Fitting a nanobody to a bacterial sorting domain

A face made largely of beta strands is an awkward thing to bind when greasy and polar side chains lie side by side. At this site, leucines, a valine and a phenylalanine share the surface with glutamines and charged residues. A binder has to cover the hydrocarbon without stranding polar groups away from water.

The target was a secretion system C-terminal sorting domain-containing protein from a Poribacteria bacterium, possibly just one domain of it, and the binder was a 125-residue nanobody. All the structures and binding effects described here came from computation, and none was measured.

Target sequence: MSSETVYNYPNPFRSSQGTTFRYVANEEVEEITVQIFNLNGEPIGILRRNGDGDIKWPNPDLNFGLYVYQMEVQLGTGQTRTFQRLLQVE

Starting nanobody: QVQLVESGGGSVQAGGSLRLSCAASGYTENIVLMGWFRQAPGKEREGVAALITESSQKYYADSVKGRFTVSLDNAKNTVYLQMNSLKPEDTALYYCAALVTLRISRGLGGFKPYWGQGTQVTVSA

Numbering runs sequentially along each chain and follows no antibody scheme. In the starting model, the binder's first binding loop, CDR1, rested Val32 and Leu33 on the target's Gln84 and Leu86. CDR2 lay along the target strand from Gln84 to Gln88, while CDR3 reached the target's Phe37, Leu39, Asn40 and Val68. A script chose the mutations, making each variant from the best design so far, the incumbent.

Once lysine 58 to threonine and serine 105 to glycine were introduced, the predicted interaction persisted essentially unaltered. Position 58, in CDR2, only grazed the target's Leu86 with either side chain, and position 105, in CDR3, had no lasting contact before or after. Neither seemed to have much work to do, and the starting design remained the incumbent.

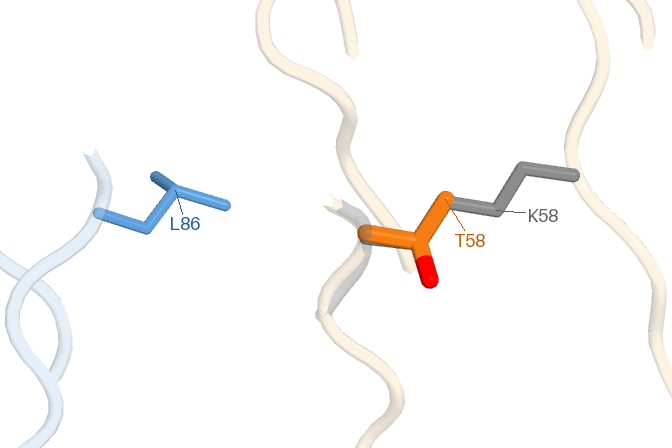
Lysine 58 to threonine beside the target's Leu86, with the old side chain in gray, the new one in orange and target residues in blue. Only one of the repeated predictions is pictured each time, with dashes for its possible hydrogen bonds; the text counts only contacts that most of the models share.

Predicted affinity for the variant combining leucine 33 to threonine and leucine 99 to isoleucine went down sharply. The leucines, in CDR1 and CDR3, had covered the target's Leu86 and Leu39 respectively, and without them the nanobody could not be placed reliably. Both replacements branch close to the backbone and threonine adds polarity, so either might have spoiled a greasy contact.

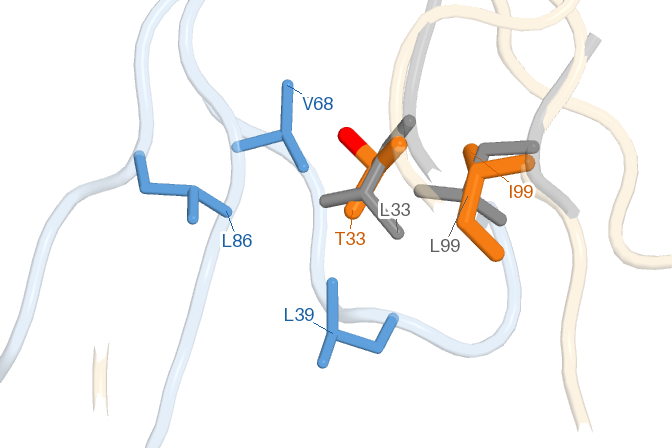
Leucine 33 to threonine and leucine 99 to isoleucine, with the target's Leu39, Val68 and Leu86.

The bottom line on proline 113 to leucine was poorer predicted binding. The CDR3 proline had rested on the target's Asn40, whereas leucine turned to the target's Leu39, which lost its contact with the binder's Leu99. The new hydrophobic contact apparently just displaced an old one. The binder's Asp62 also ended up near the target's Glu90, a potentially repulsive pairing. Proline stayed.

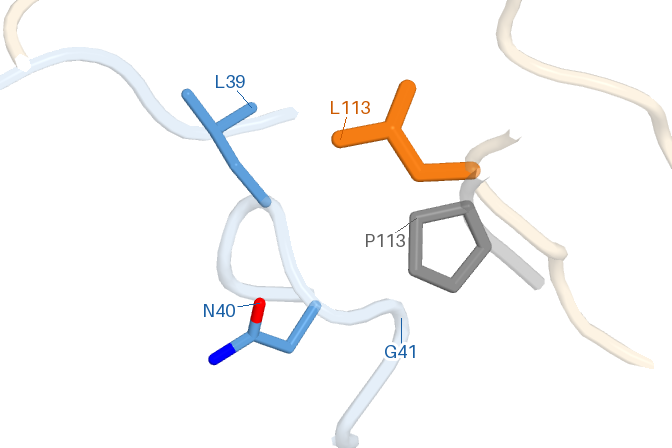
Proline 113 to leucine, with the target's Leu39, Asn40 and Gly41.

With glycine 109 changed to tyrosine, the modelled interaction held about steady. This CDR3 glycine had skimmed the target's Gln35, Phe37 and Gln70, and the tyrosine settled against Gln70. There was evidently room for a ring, but laying it on a polar side chain brought no clear benefit, so the incumbent stood.

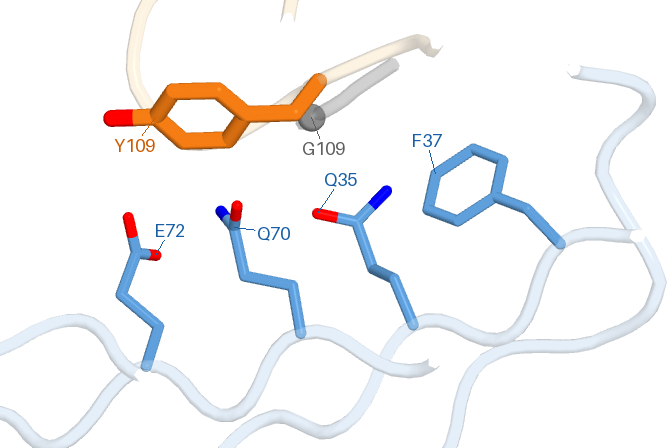
Glycine 109 to tyrosine, with the target's Gln35, Phe37, Gln70 and Glu72.

Predicted affinity for the phenylalanine 111 to methionine variant went up. In CDR3, the ring had pressed on the target's Phe37, Val68 and Gln84, and methionine kept only the hydrophobic partners, Phe37 and Val68. The binder's Thr101 gained a hydrogen bond to the target's Gln70, although its Leu33 eased off the target's Leu86. A slimmer, flexible side chain may have let the loop settle more comfortably. This became the incumbent.

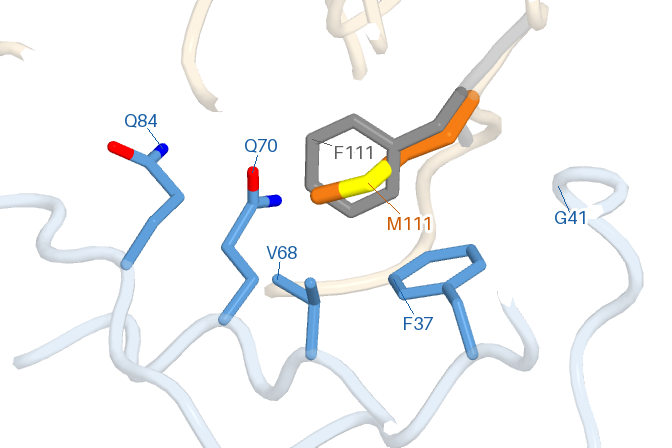
Phenylalanine 111 to methionine, with the target's Phe37, Val68, Gln70 and Gln84.

For glutamate 54 to serine together with serine 55 to asparagine, the verdict was improved predicted binding. In CDR2, the glutamate had made no stable contact, while its replacement brushed the target's Gln84 and Arg85. Position 55 went from brushing those residues to sitting against Arg85. Neutral polar side chains plausibly suit this polar stretch, though neither mutation can take the credit alone. Both were carried into the new incumbent.

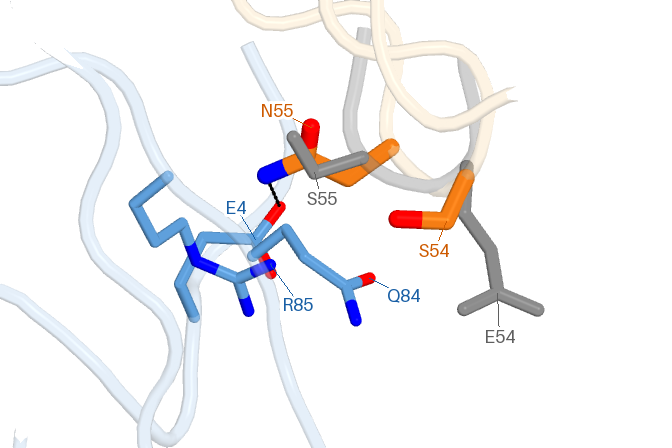
Glutamate 54 to serine and serine 55 to asparagine, with the target's Glu4, Gln84 and Arg85.

Once leucine 33 to tyrosine was introduced, the predicted interaction weakened greatly. The leucine had been in only light contact with the target's Leu39, Val68 and Leu86, and tyrosine pressed on Leu39 and Val68. The binder's Met111 picked up the target's Gln70, but CDR3 lost the contact from Leu99 to the target's Leu39, along with hydrogen bonds from Thr101 and Gly109 to the target's Gln70 and Gln35. Accommodating a hydroxyl among greasy residues may have disturbed the neighbouring loop. The mutation was dropped.

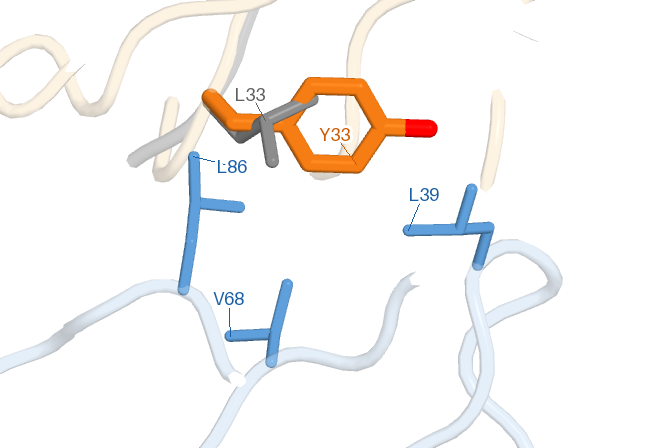
Leucine 33 to tyrosine, with the target's Leu39, Val68 and Leu86.

Computed affinity for the isoleucine 52 to leucine variant fell steeply. Both isomers lay against the target's Gln84, Arg85 and Leu86, and the binder's Leu33 even regained its hold on Leu86. The contacts do not explain the loss. Isoleucine's preference for extended backbone may matter in this part of CDR2, and it was retained.

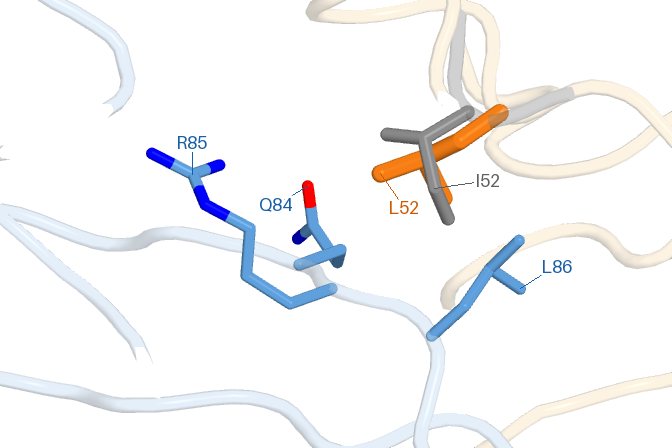
Isoleucine 52 to leucine, with the target's Gln84, Arg85 and Leu86.

The upshot of methionine 111 to arginine was much poorer predicted binding. Arginine kept the target's Phe37, reached its Gly41 and hydrogen-bonded to its Gln70 and Gln84. It left the target's Val68, which the binder's Ile52 now touched, and the binder's Thr101 lost its bond to Gln70. The new bonds probably could not repay the cost of drawing a charge out of water into a partly hydrophobic spot. Methionine stayed.

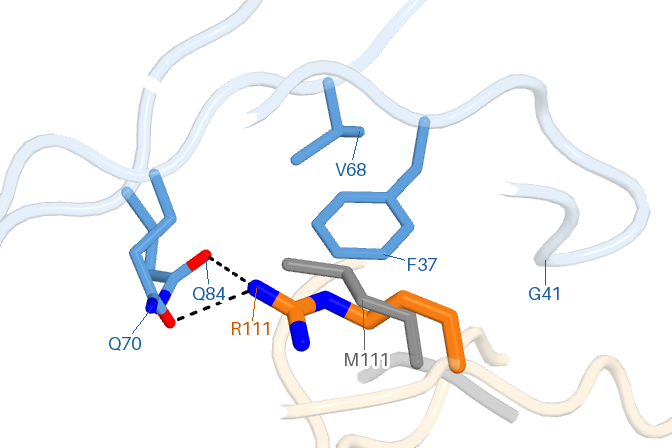
Methionine 111 to arginine, with the target's Phe37, Gly41, Val68, Gln70 and Gln84.

When glutamine 57 was changed to proline, the modelled interaction weakened. The CDR2 glutamine had lain against the target's Leu86 and hydrogen-bonded to its backbone, whereas proline scarcely reached it. Proline has no hydrogen bond donor in either its side chain or its backbone, so losing that anchor is a likely cause. The incumbent was kept.

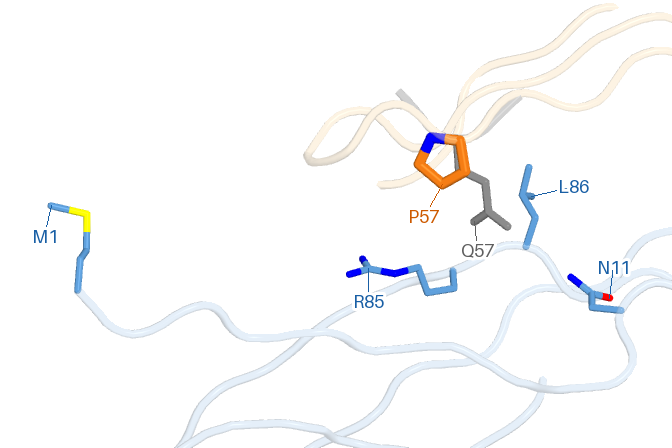
Glutamine 57 to proline, with the target's Asn11, Arg85 and Leu86.

Predicted affinity for the valine 32 to tryptophan variant dropped a long way. Valine had rested on the target's Gln84, and tryptophan extended to Val68 as well. The binder's Leu33 gained contact with the target's Leu86, and its Thr101 bonded to Gln84. In CDR2, however, Ile52 came off Gln84, and Gln57 lost both its packing and its backbone bond at Leu86. The bulky indole seems to have levered CDR2 away, and it was discarded.

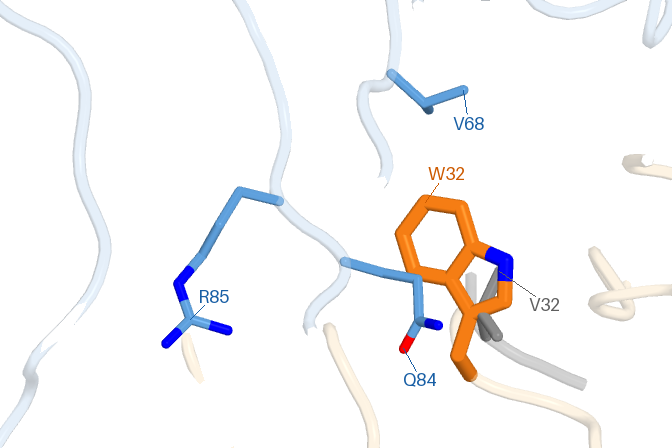
Valine 32 to tryptophan, with the target's Val68, Gln84 and Arg85.

The net result of serine 56 to alanine plus glycine 109 to lysine was poorer predicted binding. Position 56, in CDR2, stayed clear of the target. Lysine kept the glycine's backbone hydrogen bond to the target's Gln35 and added a salt bridge to its Glu72. Those contacts look favorable and leave the decline unexplained, though exposed salt bridges often earn little, and either mutation could have altered its loop's shape. Neither was kept.

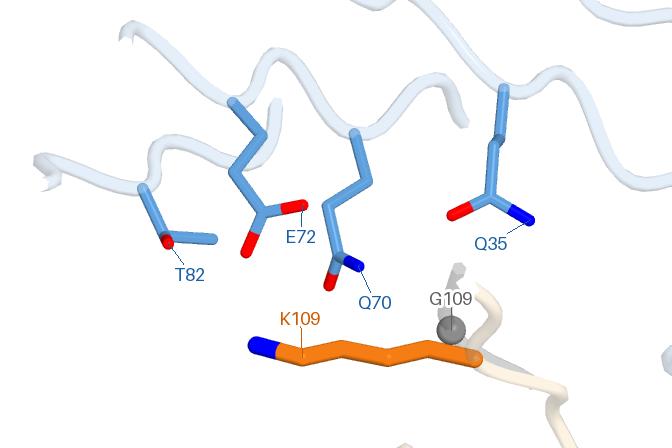
Glycine 109 to lysine, with the target's Gln35, Gln70 and Glu72.

Once leucine 33 to phenylalanine was introduced, the predicted interaction strengthened. Where leucine had only grazed the target's Leu39, Val68 and Leu86, the ring sat firmly on them and reached Leu66 too. The binder's Met111 shifted from the target's Val68 to its Gly41. Phenylalanine appears to fill a hydrophobic space that leucine left loose. Tyrosine had been tried on the same background and differs only by its hydroxyl, which points to that group as its problem. The phenylalanine variant became the incumbent.

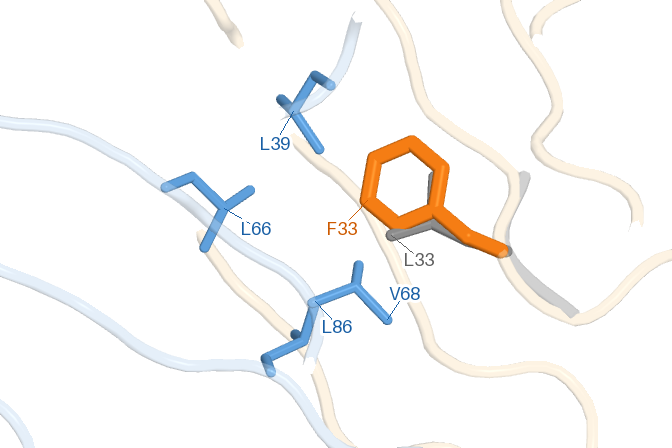
Leucine 33 to phenylalanine, with the target's Leu39, Leu66, Val68 and Leu86.

Modelled affinity for the variant pairing phenylalanine 33 to tryptophan with tyrosine 59 to leucine plunged. The phenylalanine had covered the hydrophobic patch, and the CDR2 tyrosine had lain on the target's Leu66 and Gln88. With both replaced, no dependable binding arrangement emerged. Tryptophan may have been too large, leucine too short, or both, and the incumbent stood.

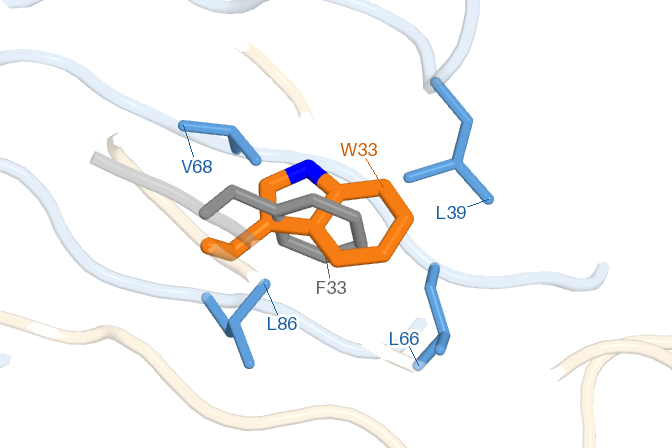
Phenylalanine 33 to tryptophan, with the target's Leu39, Leu66, Val68 and Leu86.

The bottom line on asparagine 55 to leucine with tyrosine 59 to lysine was far poorer predicted binding. Leucine sat on the target's Arg85 much as asparagine had. Lysine kept the target's Leu66 but exchanged Gln88 for Leu86. The binder's Phe33 lost Leu66, while its Met111 gained the target's Gln70. Replacing a ring with a charged chain beside the greasy patch is a plausible culprit, but the two mutations were not separated. Both were dropped.

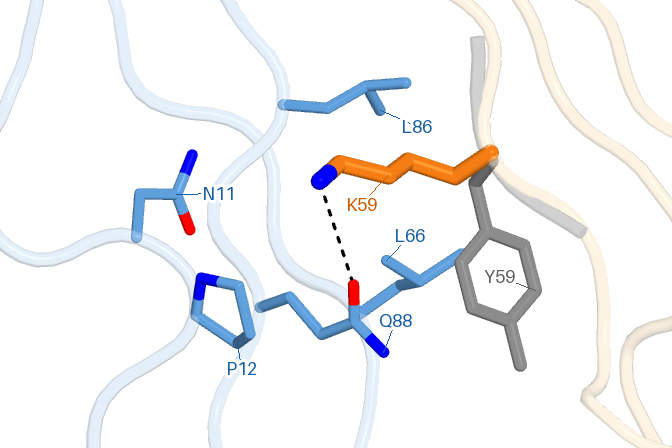
Tyrosine 59 to lysine, with the target's Leu66, Leu86 and Gln88.

With serine 54 to arginine and threonine 101 to valine in place, the computed interaction weakened. Arginine merely brushed the target's Gln84 and lost serine's light contact with Arg85, whose charge it shares. Valine resembles threonine in shape but lacks the hydroxyl, so the hydrogen bond to the target's Gln70 gave way to glancing contact with Gln70 and Gln84. Although the binder's Met111 regained the target's Val68, the lost bond or the added charge may have mattered more. The incumbent was unchanged.

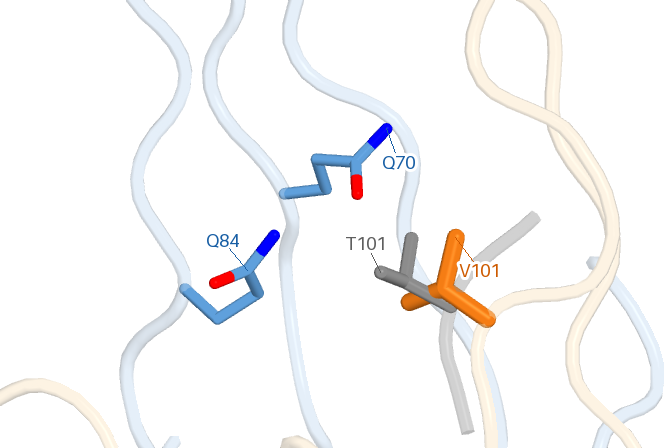
Threonine 101 to valine, with the target's Gln70 and Gln84.

Predicted affinity for methionine 111 to arginine, now on the Phe33 background, went down sharply. Arginine kept methionine's contacts with the target's Phe37 and Gly41 and again bonded to its Gln70 and Gln84. The binder's Thr101 again lost Gln70, its Asn55 left the target's Arg85, and its Gly107 lost a backbone hydrogen bond to the target's Arg48. The repeat suggests that arginine disrupts more than it adds here, and methionine stayed.

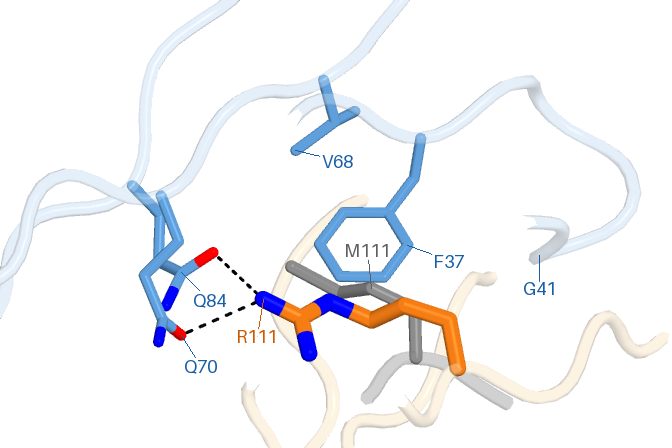
Methionine 111 to arginine, with the target's Phe37, Gly41, Gln70 and Gln84.

For glutamine 57 to tyrosine with arginine 106 to tyrosine, the verdict was poorer predicted binding. Tyr57 stayed on the target's Leu86 but let go of Arg85 and traded the backbone hydrogen bond for one to Gln88. In CDR3, Arg106 had skimmed the target's Glu72, Gln74, Gly78 and Thr80, whereas tyrosine made no lasting contact, and the binder's Gly107 lost its backbone bond to Glu72. Either loosened loop could account for the decline, and neither mutation was kept.

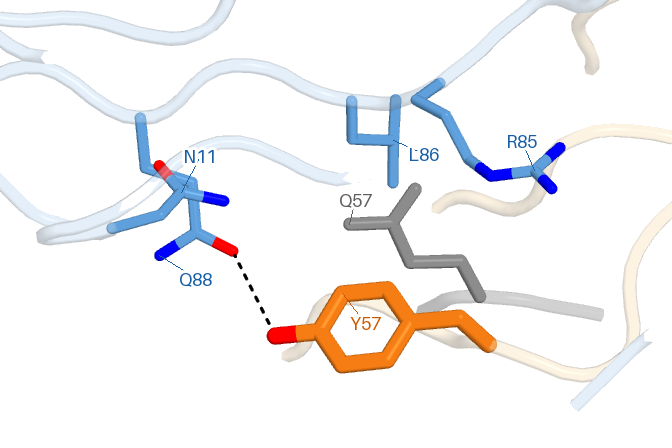
Glutamine 57 to tyrosine, with the target's Arg85, Leu86 and Gln88.

The best design overall therefore carried leucine 33 to phenylalanine, glutamate 54 to serine, serine 55 to asparagine and phenylalanine 111 to methionine. It was predicted to bind far better than the starting nanobody, with a confidently modelled interface.

Final nanobody: QVQLVESGGGSVQAGGSLRLSCAASGYTENIVFMGWFRQAPGKEREGVAALITSNSQKYYADSVKGRFTVSLDNAKNTVYLQMNSLKPEDTALYYCAALVTLRISRGLGGMKPYWGQGTQVTVSA

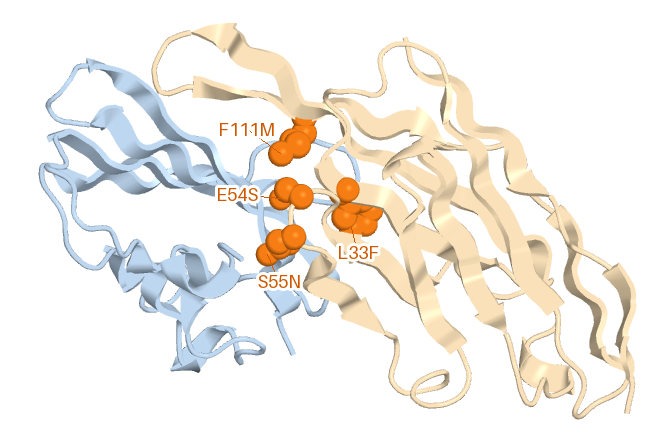
The whole final complex, with the target in pale blue, the binder in pale orange and the side chains that differ from the start as orange spheres.

The predictions favor a binder that covers the target's Leu39, Leu66, Val68 and Leu86 with well-fitted hydrocarbon. That means phenylalanine at binder position 33, supported by Leu99, the framework's Phe37 and the ring of Tyr59. Flexible, uncharged methionine at 111 suits the target's Phe37 and Gly41, with Pro113 beside it on the target's Asn40. Along the target strand from Gln84 to Leu86, they favor a compact valine at 32, isoleucine at 52, the neutral pair Ser54 and Asn55, and a glutamine at 57 that bonds to the backbone.

On the polar side, the favored design keeps the binder's Thr101 bonded to the target's Gln70, its Arg103 paired with Glu72, and the backbones of its Gly107 and Gly109 bonded to Arg48, Glu72 and Gln35. The predictions argue against tyrosine at 33, tryptophan at 32, leucine at 52 or 113, proline at 57 and arginine at 111, and more broadly against new contacts that come at the expense of established ones.